Side-chain preferences of a minibinder against an Rrf2 family regulator

The surface covered by the binder is a largely helical patch of an Rrf2 family transcriptional regulator from Bacteroidota, where aliphatic and aromatic side chains lie among a few charged ones. The structures and effects described here were predicted by models, and none was tested in an experiment.

Target sequence: MSRIKDNMLSKSCQYAIRILMFICSKSKQVERVRLLEISHAIASPPAFTSKILQQLVAAKLICSQKGANGGFKIAEVDCSQITLGQIIETIEGKSLTANCFLGLSQCSDNNPCPVHHLYYPIKSELNSTLMNINLNEILSDPKLININLKT

Starting binder sequence: GLEELFEEYVAAGKEIAKDEEEAERIYELMKSLKDNLPEEEAEKAIERLFDKLMILYELRKRRQ

The predicted pose of the binder on its target:
Amino acid sequence: MSRIKDNMLSKSCQYAIRILMFICSKSKQVERVRLLEISHAIASPPAFTSKILQQLVAAKLICSQKGANGGFKIAEVDCSQITLGQIIETIEGKSLTANCFLGLSQCSDNNPCPVHHLYYPIKSELNSTLMNINLNEILSDPKLININLKT
Amino acid sequence: GLEELFEEYVAAGKEIAKDEEEAERIYELMKSLKDNLPEEEAEKAIERLFDKLMILYELRKRRQ
Repeated sequence: MSRIKDNMLSKSCQYAIRILMFICSKSKQVERVRLLEISHAIASPPAFTSKILQQLVAAKLICSQKGANGGFKIAEVDCSQITLGQIIETIEGKSLTANCFLGLSQCSDNNPCPVHHLYYPIKSELNSTLMNINLNEILSDPKLININLKT
Repeated sequence: GLEELFEEYVAAGKEIAKDEEEAERIYELMKSLKDNLPEEEAEKAIERLFDKLMILYELRKRRQ
């Protein structure tokens, strides 16, 4: 069934999660992790890995530093500050968590599109669930997302 | 076509619904998309809705 997708997350999003899990797993041993270490660990070309890292830096989920002691680290003190919902929004944009499924700016309880009230329970549970799953939980139980950690 | 895609995605959506109430909501939601949007837009909207439902299904499954 080519029209029904069996993959929950885009390739870029899956790599972003793997990158963050790797950086987080190293945060107790080293202050920063370098691009080539990350690229090697997740089996992803440096150019593609770097593109994802820049998105994560721009969203302030990680910090970067140049120089001999440079590299990347989680922006907050621990991984509990990063949620699955934040990662998805960073890579995919806000379409997954938007208030209106159809993307209509005027869609609201007072001016509903045809699907507003039908979608609301689904949206509410999806948003709540995604924003309550943090990186530490994923790291502690990788099957929670069931992502391929190696390609 | 749209009618065939609608039937396929409704069936798939009902299989991943958490209960019968949600299965009925998925049907009504996809039907509203089919009935209120031009064909190509309706197809894309139904696919996007299913992607969201599948994410929710996988998250529910993993959290048990």

The 64-residue binder met this surface mainly through helices 2 and 3. Each step modified the best design so far, and its substitutions were carried forward only if they improved on that design.

Step 1 combined L29->F in helix 2 with K52->I in helix 3 and left predicted affinity about the same. The phenylalanine kept the leucine's contacts with target V115, L118 and Y119 and added F101 and I122. The isoleucine reached target M8 but gave up L96, Y119 and L126, so gains and losses may have cancelled as the binder shifted.

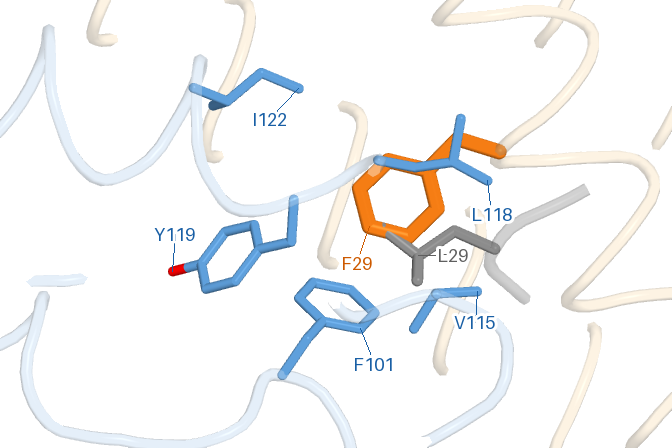
L29->F beside target F101, V115, L118, Y119 and I122, with the old side chain gray, the new one orange and target residues blue. Each close-up shows one of several predicted models, with close polar atoms joined by dashes; the text follows the consensus of the predictions, so the two can differ.

In step 2, N36->W and I55->W were predicted to stabilize the complex, and both were kept. In helix 2, where N36 had lacked a steady partner, W36 lay against target L102, C113 and P114. In helix 3, W55 retained target M8 and L126 and added L9 and L130. The broad rings probably buried more nonpolar surface, although their separate contributions were unresolved.

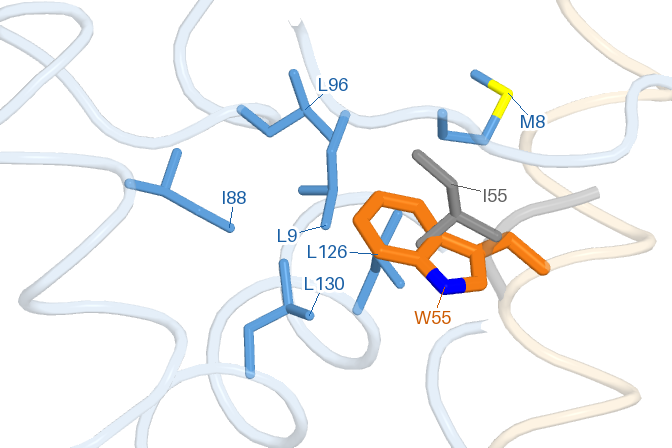
I55->W among target M8, L9, L126 and L130.

With A45->G and L56->F in step 3, the modelled interface deteriorated sharply. F56 added target T129 to the contacts with E125 and L126, but binder K18 lost its salt bridge to target E125, and binder R25 its hydrogen bond to the backbone of target L118. The ring may have displaced these polar pairings, and glycine may have loosened helix 3.

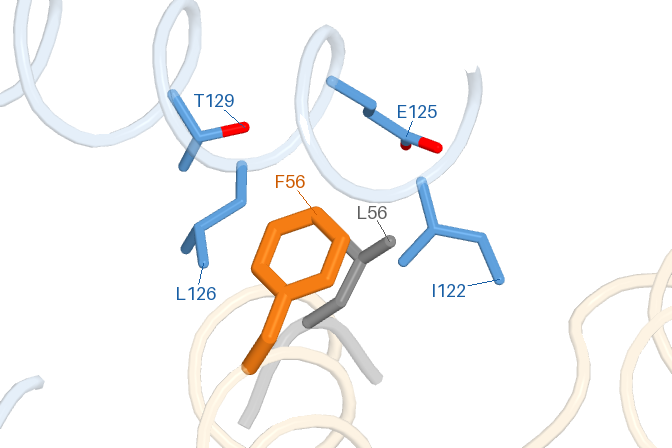
L56->F near target I122, E125, L126 and T129.

Step 4, K18->A with W55->I, lowered predicted affinity. Alanine removed the salt bridge from the binder's loop to target E125, while isoleucine fell short of target L9 and L130. Either loss could account for the decline.

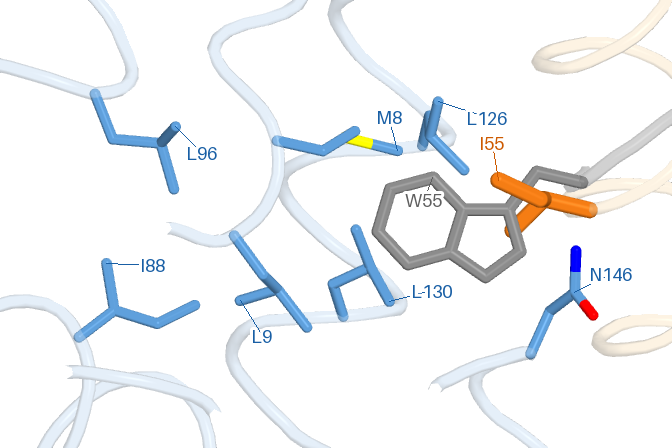
W55->I with target M8, L9, L126 and L130.

E28->I and E47->G, in step 5, were predicted to be harmless but offered no advantage. Isoleucine rested on target L118 as the glutamate had, and binder position 47 had no lasting contact in either form. Neither negative charge appeared necessary.

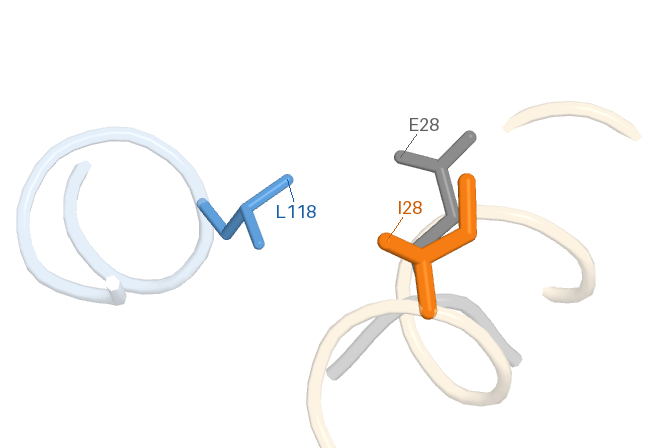
E28->I next to target L118.

Step 6 introduced Y9->S and K18->T, which were predicted to destabilize the complex. By then Y9, in helix 1, had no steady hold on the target, whereas threonine again removed the bridge to target E125. This suggested that the charge pair was useful in this pose, though losing the tyrosine could also have weakened the binder's fold.

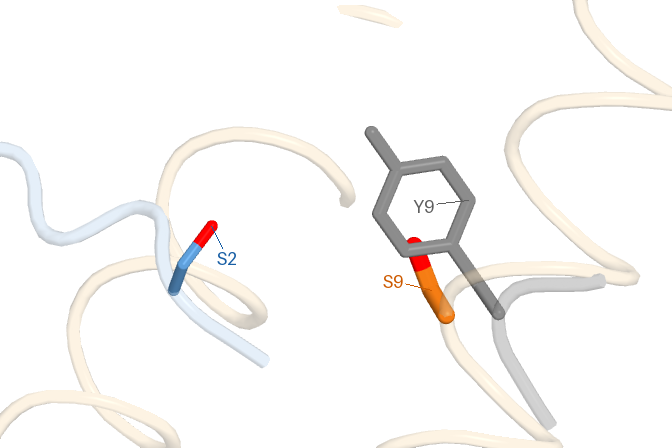
Y9->S near target S2.

Predicted affinity was far lower after step 7, Y9->V with L29->P. The binder could no longer be placed reliably on the target. Proline lacks the amide hydrogen needed within a helix and plausibly disrupted helix 2 where L29 had met target V115, L118 and Y119, but the valine may have contributed.

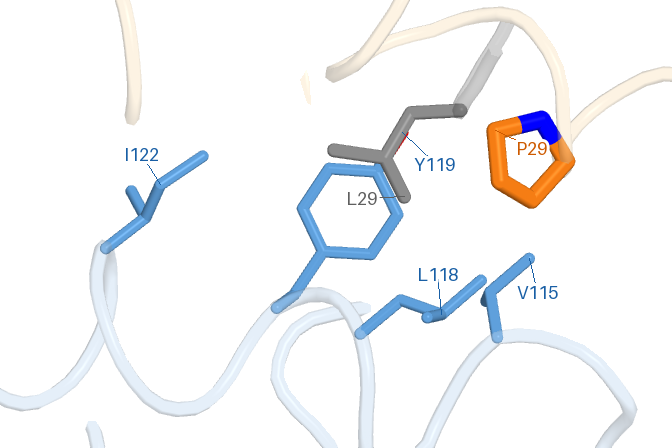
L29->P beside target V115, L118, Y119 and I122.

The pair in step 8, A45->L and R60->Y, was predicted to be very harmful and also left the binding arrangement uncertain. A45 had only grazed target F101 and L102, and there may have been no room for leucine. Tyrosine, being uncharged, could not replace the salt bridge between R60 and target E125.

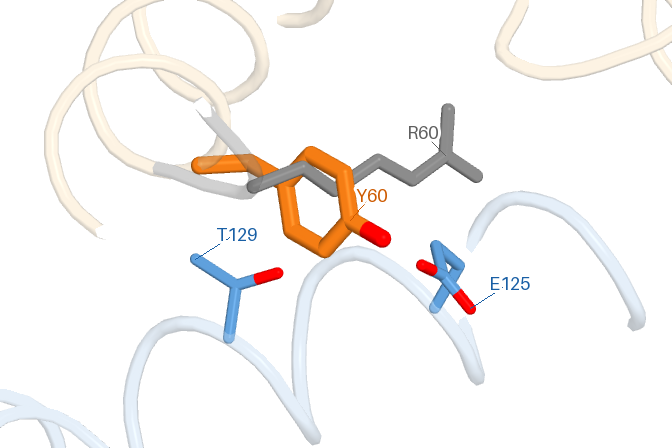
R60->Y with target E125 and T129.

In step 9, L56->K and R62->Y made the modelled interface deteriorate. K56 formed a salt bridge with target E125 but left L126, and binder R60 lost its own bridge, suggesting competition for one carboxylate. Y62 lay against target I133, E137 and L144 without the arginine's hydrogen bond to the backbone of target K143.

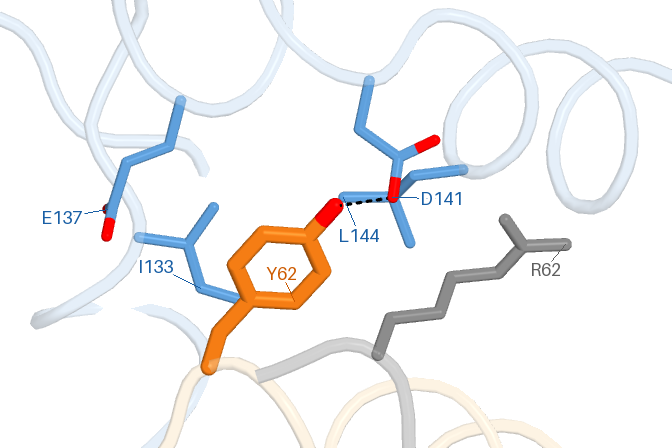
R62->Y near target I133, E137, D141 and L144, with the old binder laid onto the new pose.

Step 10 replaced both tryptophans, through W36->N and W55->V, and predicted affinity was lower. N36 merely brushed target P114, and of the four partners of W55, valine kept only target L126. This mirrored step 2 and supported the value of large nonpolar side chains at one or both sites.

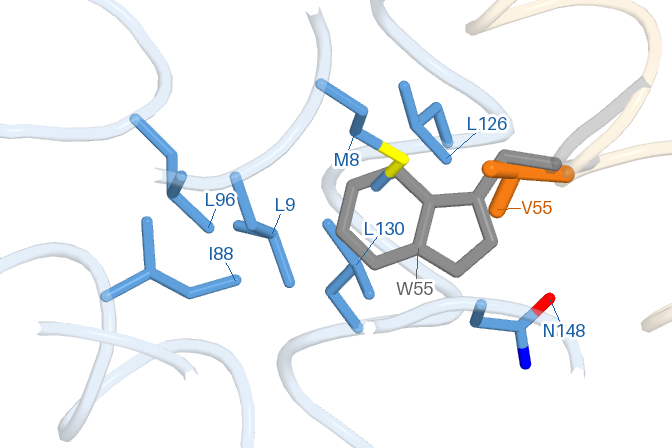
W55->V among target M8, L9, L126 and L130.

L53->A and W55->Y, tried in step 11, were predicted to destabilize the complex. Alanine was too short to reach target I122, and tyrosine held target M8, L126 and L130 but missed L9. Both substitutions trimmed the hydrophobic face of helix 3, so either could have been responsible.

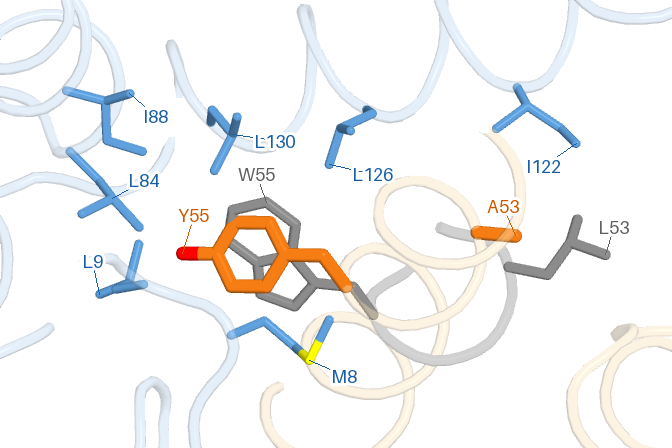
W55->Y and L53->A facing target M8, L9, I122, L126 and L130.

The modelled interface was about as good after step 12, L49->M with D51->S. Methionine, another flexible nonpolar residue, preserved the contacts with target F101 and Y119. Serine stayed beside target M8 and lost K5 at little apparent cost.

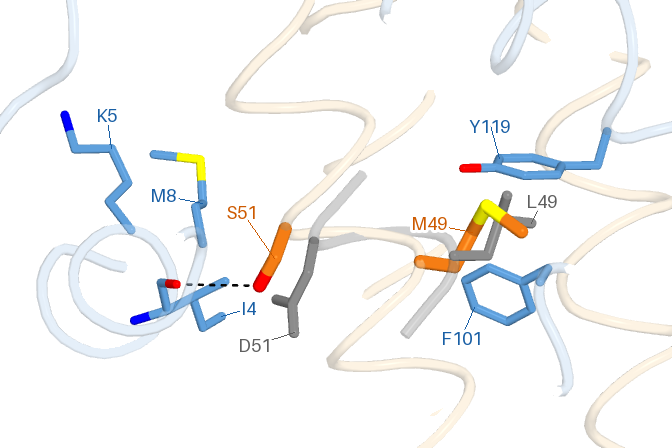
L49->M and D51->S with target K5, M8, F101 and Y119.

Step 13 reversed two charges, with E8->K and D51->K, and was predicted to be neutral. K8 lost contact with target M1, while K51 exchanged target K5 for I4 and kept M8. Charge seemed to matter little near the target's amino terminus in this pose.

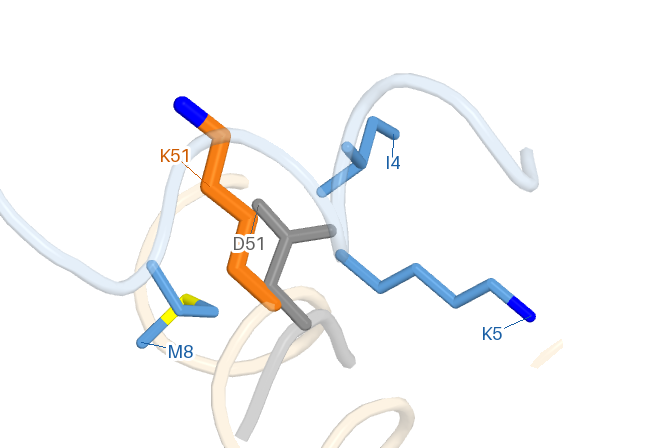
D51->K beside target I4, K5 and M8.

In step 14, L33->R and M54->S were predicted to destabilize the complex severely, and no dependable pose emerged. L33 in helix 2 had nestled against target F101, L102 and V115, a nonpolar setting in which a charge would probably be costly to bury. Serine also removed the long side chain that had touched target I4.

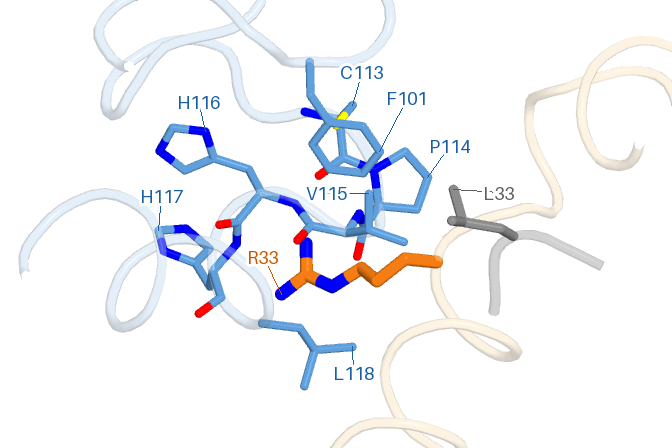
L33->R near target F101, P114 and V115, with the variant laid onto the earlier design's pose.

With L29->I and K52->Q in step 15, the modelled interface improved, and both joined the tryptophans in the best design so far. I29 kept the same partners as leucine. Whereas K52 had rested on target M8 and F101, Q52 formed hydrogen bonds with target Y119 and the backbones of F101 and N148. A neutral amide can both donate and accept such bonds, which probably suited this site better than a charge, although K52->Q was never tried alone. The pose also shifted, giving binder D51 a hydrogen bond to target N148 and moving W55 off target M8.

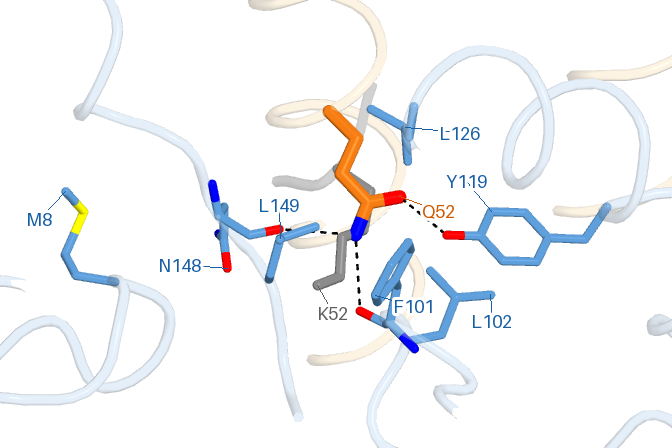
K52->Q among target M8, F101, Y119, L126 and N148.

Step 16, D51->N with W55->I, gave a much lower predicted affinity. In the shifted pose, W55 had touched target L126, T129, L130, I133 and I147 and formed a hydrogen bond to the backbone of L144. Isoleucine, smaller and without a side-chain donor, contacted target M8, L126 and N148 instead. N51 lost the hydrogen bond to target N148, so the pair may have undone the new arrangement.

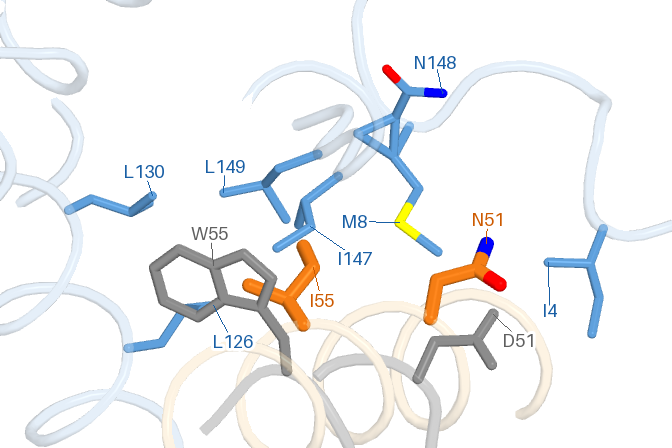
W55->I and D51->N with target M8, L126, L130, I147 and N148.

A42->G and R62->F, in step 17, were predicted to be harmful. F62 traded a salt bridge with target D141 for contacts with E137 and L144, and binder D51 lost its bond to target N148. Position 42 had no steady target contact, so any cost of glycine probably came through a more flexible helix 3.

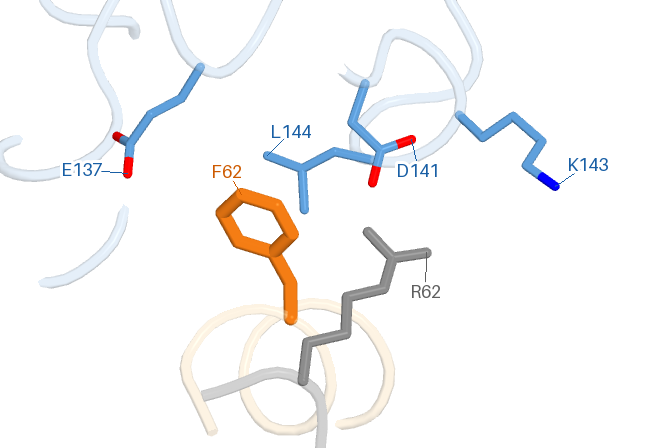
R62->F beside target E137, D141, K143 and L144.

The best design overall came from step 15 and carried L29->I, N36->W, K52->Q and I55->W. Its predicted affinity was higher than that of the starting binder, and its interface was modelled with confidence.

Final binder sequence: GLEELFEEYVAAGKEIAKDEEEAERIYEIMKSLKDWLPEEEAEKAIERLFDQLMWLYELRKRRQ

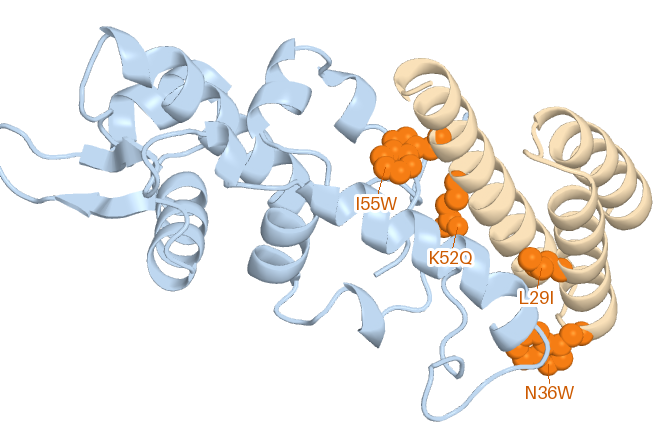
The final complex, with the target pale blue, the binder pale orange and side chains that differ from the start as orange spheres.

Taken together, the predictions favored large aromatic side chains on both contacting helices: W36 against target L104, C113 and P114, and W55 against target L126, L130 and I133. They favored a neutral hydrogen-bonding residue such as Q52 beside target F101, Y119 and N148, surrounded by aliphatic residues at binder positions 29, 33, 49, 53 and 56. At the end of helix 3, the preferred design paired R60, R62 and R63 with target E125, D141 and E137, respectively. Binder positions 8, 28 and 47 appeared tolerant, as did 51 before it engaged target N148.

Because substitutions came in pairs, the features to avoid were less certain individually. The predictions disfavored designs that shrank W55, put a charge at binder position 33 or 56, removed the positive charge at 18, 60 or 62, altered A45, or placed proline within helix 2.